The starting design is a nanobody that sits against a thioredoxin family protein from a Chloroflexota bacterium, using all three CDR loops and part of its framework. Structures and outcomes here are computed rather than measured, so every verdict on binding is a prediction.

Target: MEQHMIELQILSTPDCPPCEIAMRIAQKLQGEFPDLSIEKIDMIEHPEVSVQYRIFSAPGVVINGKLEFVGAPKEKQLREKLRQIVTSAGA

Starting nanobody: EVQLVESGGGLVQPGGSLRLSCVGSGRFTDTDYLGWYRQAPGQEPEFLARIDHDRIPKYADSVKGRFTISRDLAKSTVYLQMDYLKPEDTAVYYCNAGLAGGGRLAWGQGTQVTVSS

Folding the sequences together gives this model.
Amino acid sequence: MEQHMIELQILSTPDCPPCEIAMRIAQKLQGEFPDLSIEKIDMIEHPEVSVQYRIFSAPGVVINGKLEFVGAPKEKQLREKLRQIVTSAGA
Amino acid sequence: EVQLVESGGGLVQPGGSLRLSCVGSGRFTDTDYLGWYRQAPGQEPEFLARIDHDRIPKYADSVKGRFTISRDLAKSTVYLQMDYLKPEDTAVYYCNAGLAGGGRLAWGQGTQVTVSS
């Protein structure tokens, strides 16, 4: 049973400073969202992902299969989105 | 901003060879990651090869030993040498790149490769 699980994927390219910023922000928020799972996906080695989400810029932030941000989100923006998702999953 | 243009595709008999080229509108740098993928109709895109800033290649298992990626930064060009081609290699071939120290992806419009007797 996957209650309150949040799967966050950082769609990245190699040597990508804004991808690392997004990763650090997501990791920081794991303290507030203990069911937050974070995965980094290299779009050069996984072209199916860039085509699936129609993304041409890294990072992409996919949460539970939906592309929520393009570019590194601000911490406040990501926190608010995660809160919305937790609330919606309870409905 | 950076455009990639693939060329060198065409019709070839099984067992034949082709060399694909991918030319960038801007200069590639030694920090760019460059690669190739293909897509046949009704199938998901398939990673083939990439080459990193240290010129170390990585290949998908399906093409290892038959395909060779290389690059020429002075010509802003990435190559894919394809040997021992099979009908199942028939697809549109695309190059892709992770540019500007990350943060942007680029790929071209593709070049058709058809392997048919």
């Amino acid at each position: 049973m996957e209650q309150h699980m949040i799967e966050l994927q950082i769609l990245s390219t190699p040597d990508c400073p804004p991808c690392e910023i997004a990763m650090r922000i997501a990791q920081k928020l794991q303290g507030e969202f203990p069911d937050l799972s974070i995965e980094k996906i290299d779009m050069i080695e996984h072209p199916e992902v860039s085509v699936q989400y129609r993304i041409f810029s890294a990072p992409g932030v996919v949460i539970n299969g939906k592309l929520e941000f393009v570019g590194a989100p601000k911490e406040k923006q990501l926190r608010e989105k995660l809160r919305q998702i937790v609330t919606s999953a309870g409905a | 901003e950076v455009q990639l243009v693939e060329s060198g595709g065409g019709l070839v008999q099984p067992g034949g060879s082709l060399r694909l080229s991918c030319v960038g509108s801007g200069r590639f740098t030694d920090t760019d990651y460059l690669g190739w993928y293909r897509q046949a109709p009704g199938q998901e895109p398939e990673f083939l090869a990439r080459i990193d800033h240290d010129r170390i290649p990585k290949y998908a298992d399906s093409v290892k030993g038959r395909f060779t990626i290389s690059r020429d930064l002075a010509k802003s060009t990435v190559y894919l040498q394809m040997d021992y081609l099979k009908p199942e290699d028939t697809a549109v071939y695309y190059c892709n790149a992770g540019l500007a120290g990350g943060g942007r992806l680029a790929w071209g419009q593709g070049t058709q490769v058809t392997v048919s007797s």

Residues are numbered sequentially along each chain, not by an antibody scheme. The binder's CDR1 rests on target Pro14 and Asp15, while Arg50 and Lys58 in CDR2 form salt bridges with target Glu45. CDR3 makes backbone hydrogen bonds with target Phe56 and Ala58, and the framework covers the target helix around Pro47.

The first round tries Tyr33Ser, Arg50Thr and Gly101Ala. On the target, Tyr33 covers Pro14 and Asp15, Arg50 meets Ile44 and Glu45, and Gly101 grazes Asp15. Against the starting design, the variant loses on predicted affinity. It has no reliable pose, though giving up a ring and a salt bridge is a plausible cost.

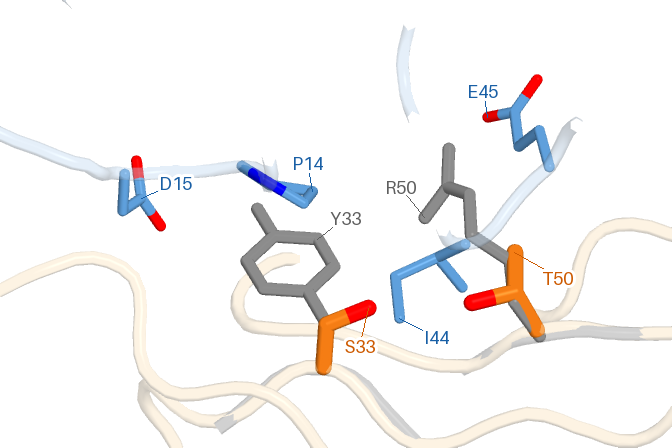
Tyr33Ser and Arg50Thr are laid onto the earlier pose, with old side chains gray, new ones orange, and target Pro14, Asp15, Ile44 and Glu45 blue. The close-ups each come from a single predicted structure, whose polar contacts are dashed; only those that persist from model to model count as bonds in the text.

Next come Asn96Tyr, Gly98Tyr and Gly103Tyr in CDR3. Asn96 and Gly98 only brush the area around target Ile44, and Gly103 bonds to the backbone of target Ala58. The model expects binding to rise, making this the running best. Tyr96 and Tyr98 both lean on target Ile44, hydrogen bonding to its backbone and to target Thr13 respectively. Tyr103 keeps the backbone bond and covers target Cys16, Pro17, Pro18 and Ala58. Together, the rings probably fill space that small residues left empty.

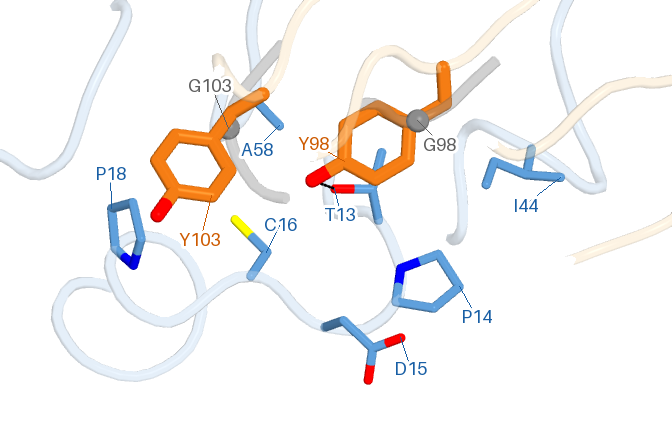
Gly103Tyr and Gly98Tyr appear with target Thr13, Cys16, Pro18, Ile44 and Ala58.

Arg50Lys and Tyr103Asp alter a partner of target Glu45 and the ring over target Pro17 and Pro18. Carrying both, the binder forms a predicted interaction far weaker than that of the running best. No dependable structure emerges, but a charged aspartate likely suits that nonpolar patch poorly.

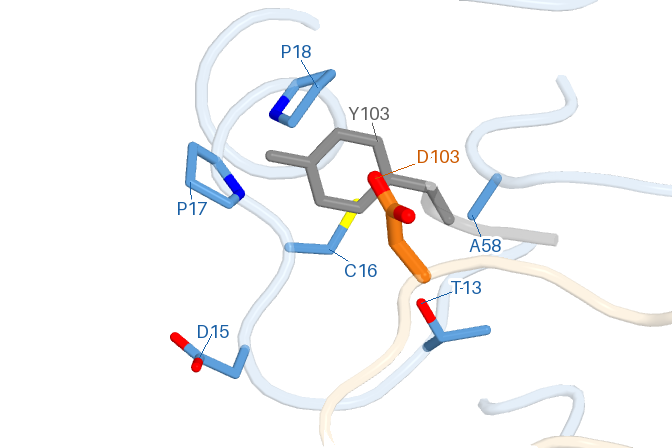
Tyr103Asp is shown beside target Cys16, Pro17, Pro18 and Ala58.

Tyr96Phe, Tyr103Phe and Arg104Met replace the rings on target Ile44 and the proline pair, plus an arginine skimming target Phe56 and Ser57. Against the running best, the trio likely loses on modelled binding. Without a trustworthy pose, contacts cannot explain why.

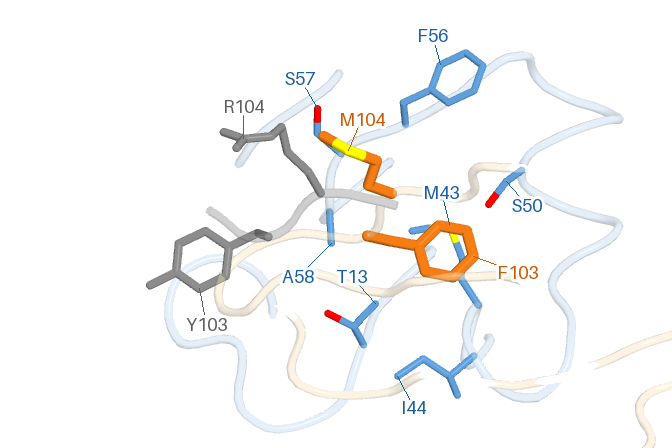
Tyr103Phe and Arg104Met are laid onto the earlier pose near target Phe56, Ser57 and Ala58.

Tyr96Leu, Tyr98Asn and Leu105Thr exchange two rings on target Ile44 and a leucine against target Met43 and Phe56. Grafting them onto the running best is predicted to loosen its grip. The pose is uncertain, but smaller, partly polar replacements may cover this greasy surface less well.

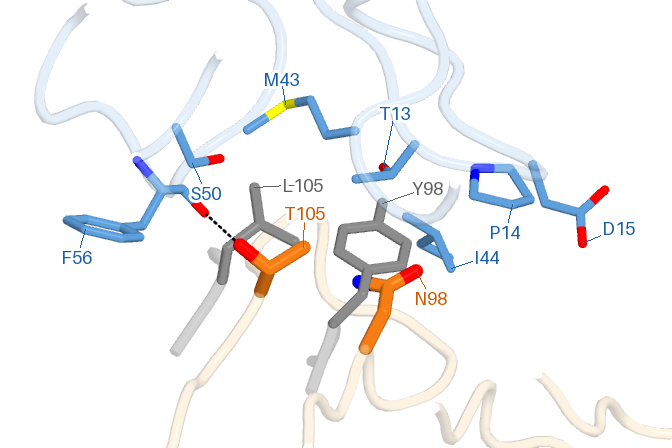
Leu105Thr and Tyr98Asn appear with target Thr13, Met43, Ile44 and Phe56.

Another round combines Leu34Asn, Gly102Thr and Leu105Ile. Of the old residues, only Leu105 has steady contacts, with target Met43 and Phe56. The variant wins on predicted affinity by a wide margin and becomes the running best. Ile105 keeps the backbone bond to target Phe56 and now nestles against target Thr13, Met43 and Ile44. Binder Tyr37 gains a hydrogen bond to the target's Ile44 backbone as Tyr96 loses its own. Isoleucine's branching may fit better here, although the other two changes, still without steady contacts, could help by shaping the loops.

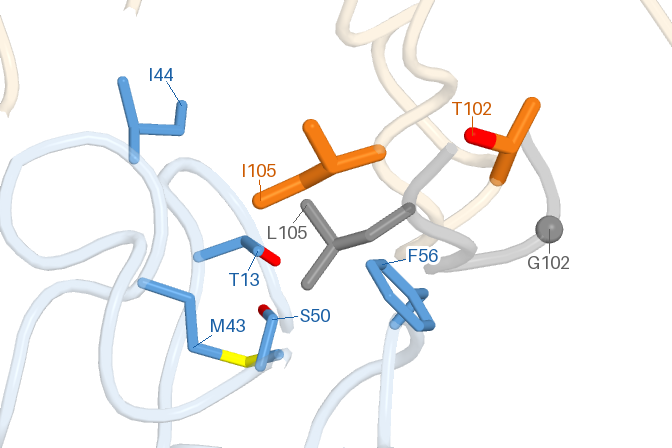
Leu105Ile and Gly102Thr are drawn with target Thr13, Met43, Ile44 and Phe56.

Arg50Lys and Tyr96Phe now come as a pair, at residues touching target Glu45 and Ile44 respectively. The model expects binding to rise, and both are carried forward. Lys50 keeps the salt bridge and Phe96 the packing, so the contacts offer no clear explanation. Perhaps a hydroxyl that had already lost its target partner is better left off.

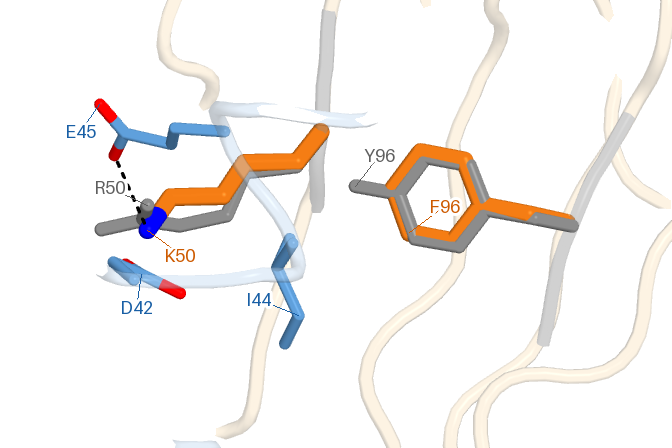
Arg50Lys and Tyr96Phe are shown near target Asp42, Ile44 and Glu45.

Tyr98Asn, Tyr103Phe and Arg104Phe follow. By now Tyr98 lies against target Thr13, Pro14 and Ile44, hydrogen bonding to Thr13 and the Pro14 backbone. Tyr103 covers the proline pair, and Arg104 bonds to target Ser57. The resulting interaction is computed to be weaker than that of the running best. Asn98 retains only target Ile44, Phe103 preserves its contacts, and Phe104 trades its bond for packing on target Phe56 and Ser57. The lost hydrogen bonds are a likely cost.

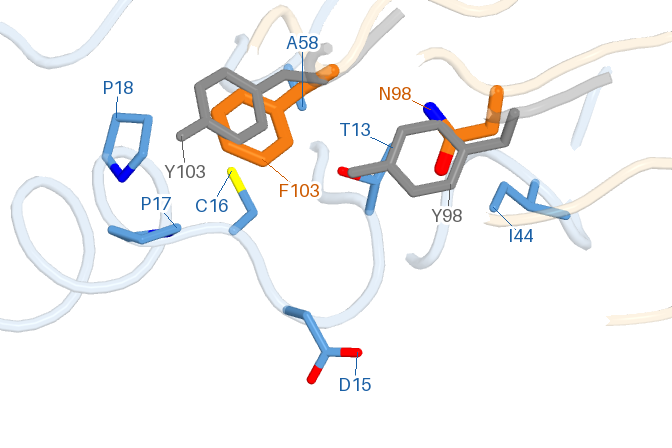
Tyr103Phe and Tyr98Asn appear with target Thr13, Pro17, Pro18 and Ile44.

Lys50Arg, Tyr98Pro and Tyr103Phe alter a salt bridge to target Glu45 and the rings at target Thr13 and Pro17. Against the running best, this set likely loses heavily on modelled binding. Its placement is unresolved, but proline cannot supply tyrosine's hydrogen bonds and may distort the loop.

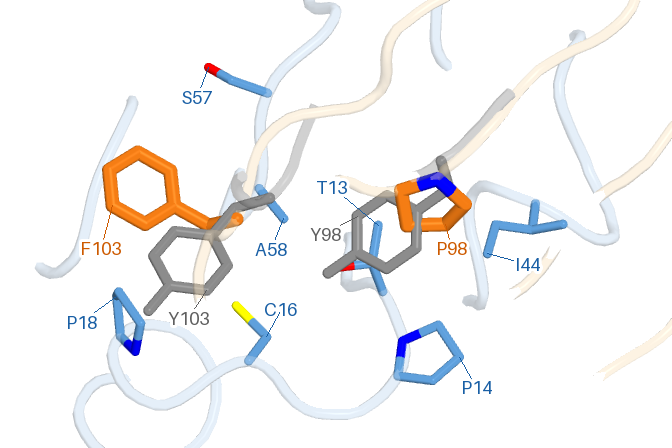
Tyr103Phe and Tyr98Pro are drawn beside target Thr13, Pro14, Cys16 and Pro18.

Tyr33Val and Tyr98Trp replace two rings that both touch target Pro14 and Ile44. Grafting them onto the running best greatly loosens its predicted grip. Val33 reaches only Ile44 on the target, while Trp98 touches both residues but makes neither hydrogen bond. Binder Tyr37 also loses its hold on target Ile44. Aromatic bulk alone seems insufficient at position 98, though the valine may share the blame.

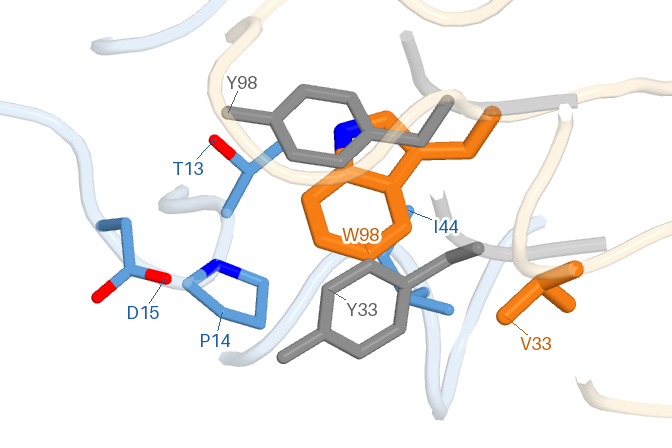
Tyr98Trp and Tyr33Val appear with target Thr13, Pro14, Asp15 and Ile44.

The next round makes Tyr33Phe, Phe96Tyr and Arg104Asn. Both old rings touch target Ile44, Tyr33 also meets target Pro14, and Arg104 bonds to target Ser57. Against the running best, the variant loses on computed affinity. Phe33 keeps only the proline contact, Tyr96 adds no bond, and Asn104 hardly reaches the target. Binder Asp32 also ends up near target Asp15, so repulsion may compound the lost contacts.

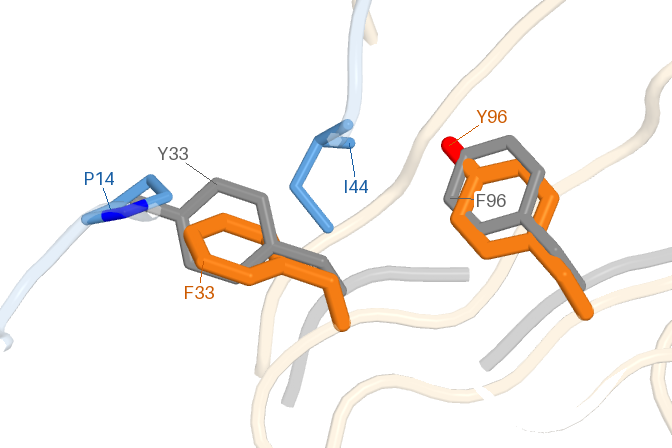
Tyr33Phe and Phe96Tyr are shown with target Pro14 and Ile44.

Tyr33Val, Tyr98Arg and Ile105Met change three residues surrounding target Ile44. The model expects binding to fall sharply. Arg98 makes both of the tyrosine's hydrogen bonds but lacks its packing, Val33 loses target Pro14, and Met105 loses target Thr13 and Met43. Polar contacts, even with a new salt bridge from binder Arg55 to target Asp15, apparently cannot replace a close fit.

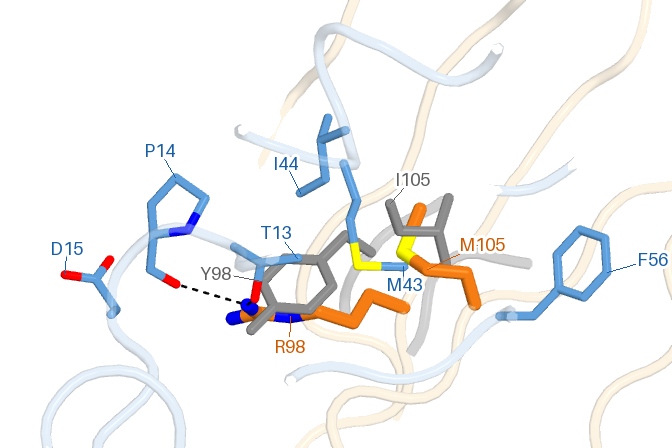
Tyr98Arg and Ile105Met appear beside target Thr13, Pro14, Met43 and Ile44.

Tyr98Phe and Tyr103Phe remove the hydroxyls from the rings at target Thr13 and the proline pair. Carrying both, the binder forms a predicted interaction much weaker than that of the running best. Phe98 loses both hydrogen bonds and its contact with target Pro14, while Phe103 stops packing against target Ala58 but keeps the backbone bond. The hydroxyl at 98 looks the likelier cause, though neither change is tested alone.

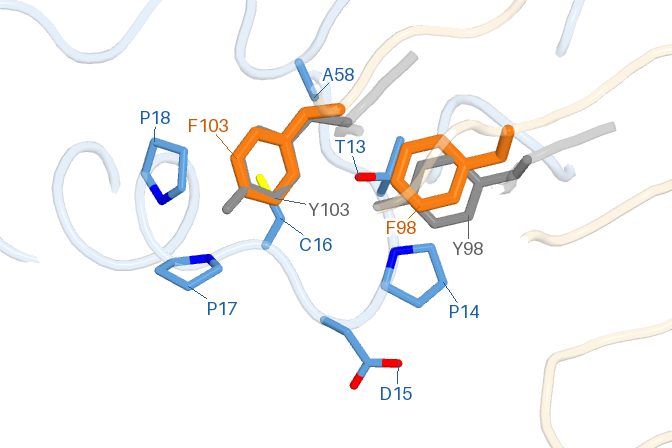
Tyr103Phe and Tyr98Phe are drawn with target Thr13, Pro14, Pro17 and Ala58.

Tyr98Gln, Tyr103Phe and Ile105Met swap side chains that touch target Pro14, Pro17 and Met43 respectively. Against the running best, they likely lose a great deal of predicted binding. The model settles on no clear pose, but flexible chains may be poor substitutes for a ring and a compact branch.

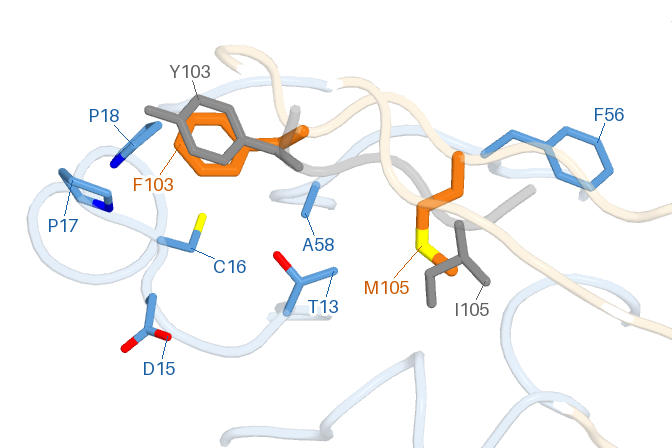
Tyr103Phe and Ile105Met appear near target Thr13, Pro17, Phe56 and Ala58.

Tyr103Phe and Ile105Thr change the ring on the proline pair and the branch against target Thr13, Met43 and Ile44. Grafting them onto the running best is expected to loosen its grip severely. Both backbone bonds survive, but Thr105 loses all its packing and Phe103 no longer presses on target Ala58. Threonine is branched like isoleucine, yet probably too small and polar here.

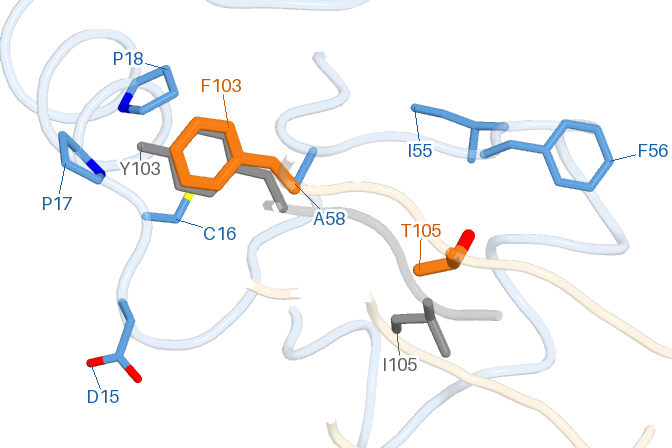
Tyr103Phe and Ile105Thr are shown with target Cys16, Pro17, Phe56 and Ala58.

Tyr33Pro, Tyr103Asn and Arg104Asn replace residues touching target Pro14, the proline pair and Ser57 respectively. The variant trails the running best by a long way on predicted affinity. Pro33 has no lasting contact, and Asn104 loses the hydrogen bond. Asn103 gains a bond to target Thr13 but leaves target Pro17 and Pro18, which suggests that one new bond cannot repay so much lost coverage.

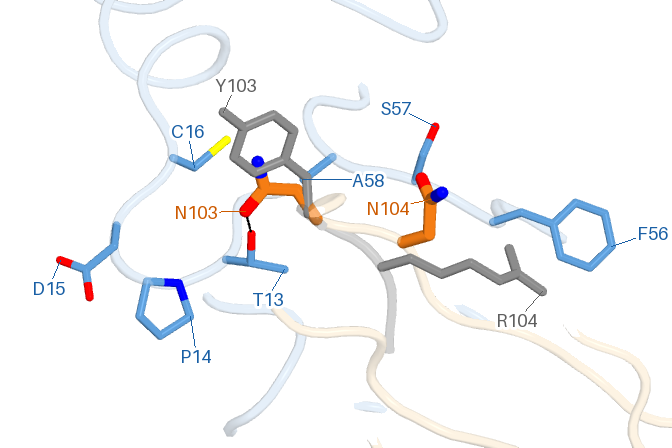
Tyr103Asn and Arg104Asn appear with target Thr13, Cys16, Ser57 and Ala58.

The best design overall comes from the seventh round and is predicted to bind far better than the start, with a confidently modelled interface. It carries Leu34Asn, Arg50Lys, Asn96Phe, Gly98Tyr, Gly102Thr, Gly103Tyr and Leu105Ile.

Final nanobody: EVQLVESGGGLVQPGGSLRLSCVGSGRFTDTDYNGWYRQAPGQEPEFLAKIDHDRIPKYADSVKGRFTISRDLAKSTVYLQMDYLKPEDTAVYYCFAYLAGTYRIAWGQGTQVTVSS

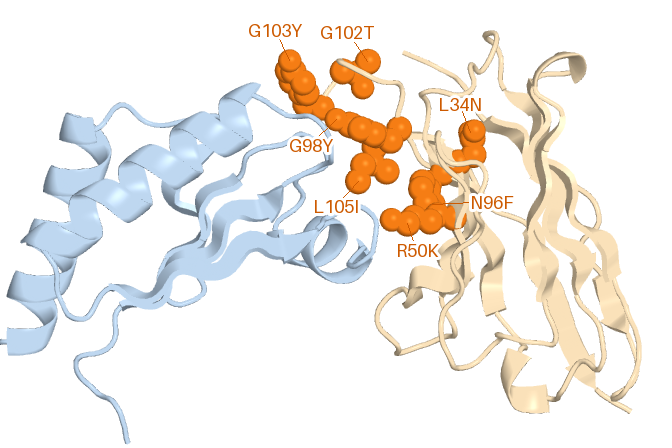
The whole final complex shows the target in pale blue and the binder in pale orange, with side chains that differ from the start as orange spheres.

For this target, the predictions favor snug packing around its Ile44, supplied by binder Tyr33, Tyr37, Phe96, Tyr98 and Ile105. Position 98 appears to want both ring and hydroxyl for target Thr13 and Pro14, and position 105 a branched, nonpolar side chain. At 103, tyrosine is favored for covering target Cys16, Pro17, Pro18 and Ala58. Around this core, the preferred design keeps lysines at 50 and 58 for target Glu45, Arg104 for target Ser57, the CDR3 backbone bonds, and framework Pro45 and Trp107 on the target helix.

Because changes always came in groups, these single-position preferences remain inferences. Taken together, the predictions argue against shrinking the rings, stripping the hydroxyl from Tyr98, or putting small polar residues at binder positions 103 and 105.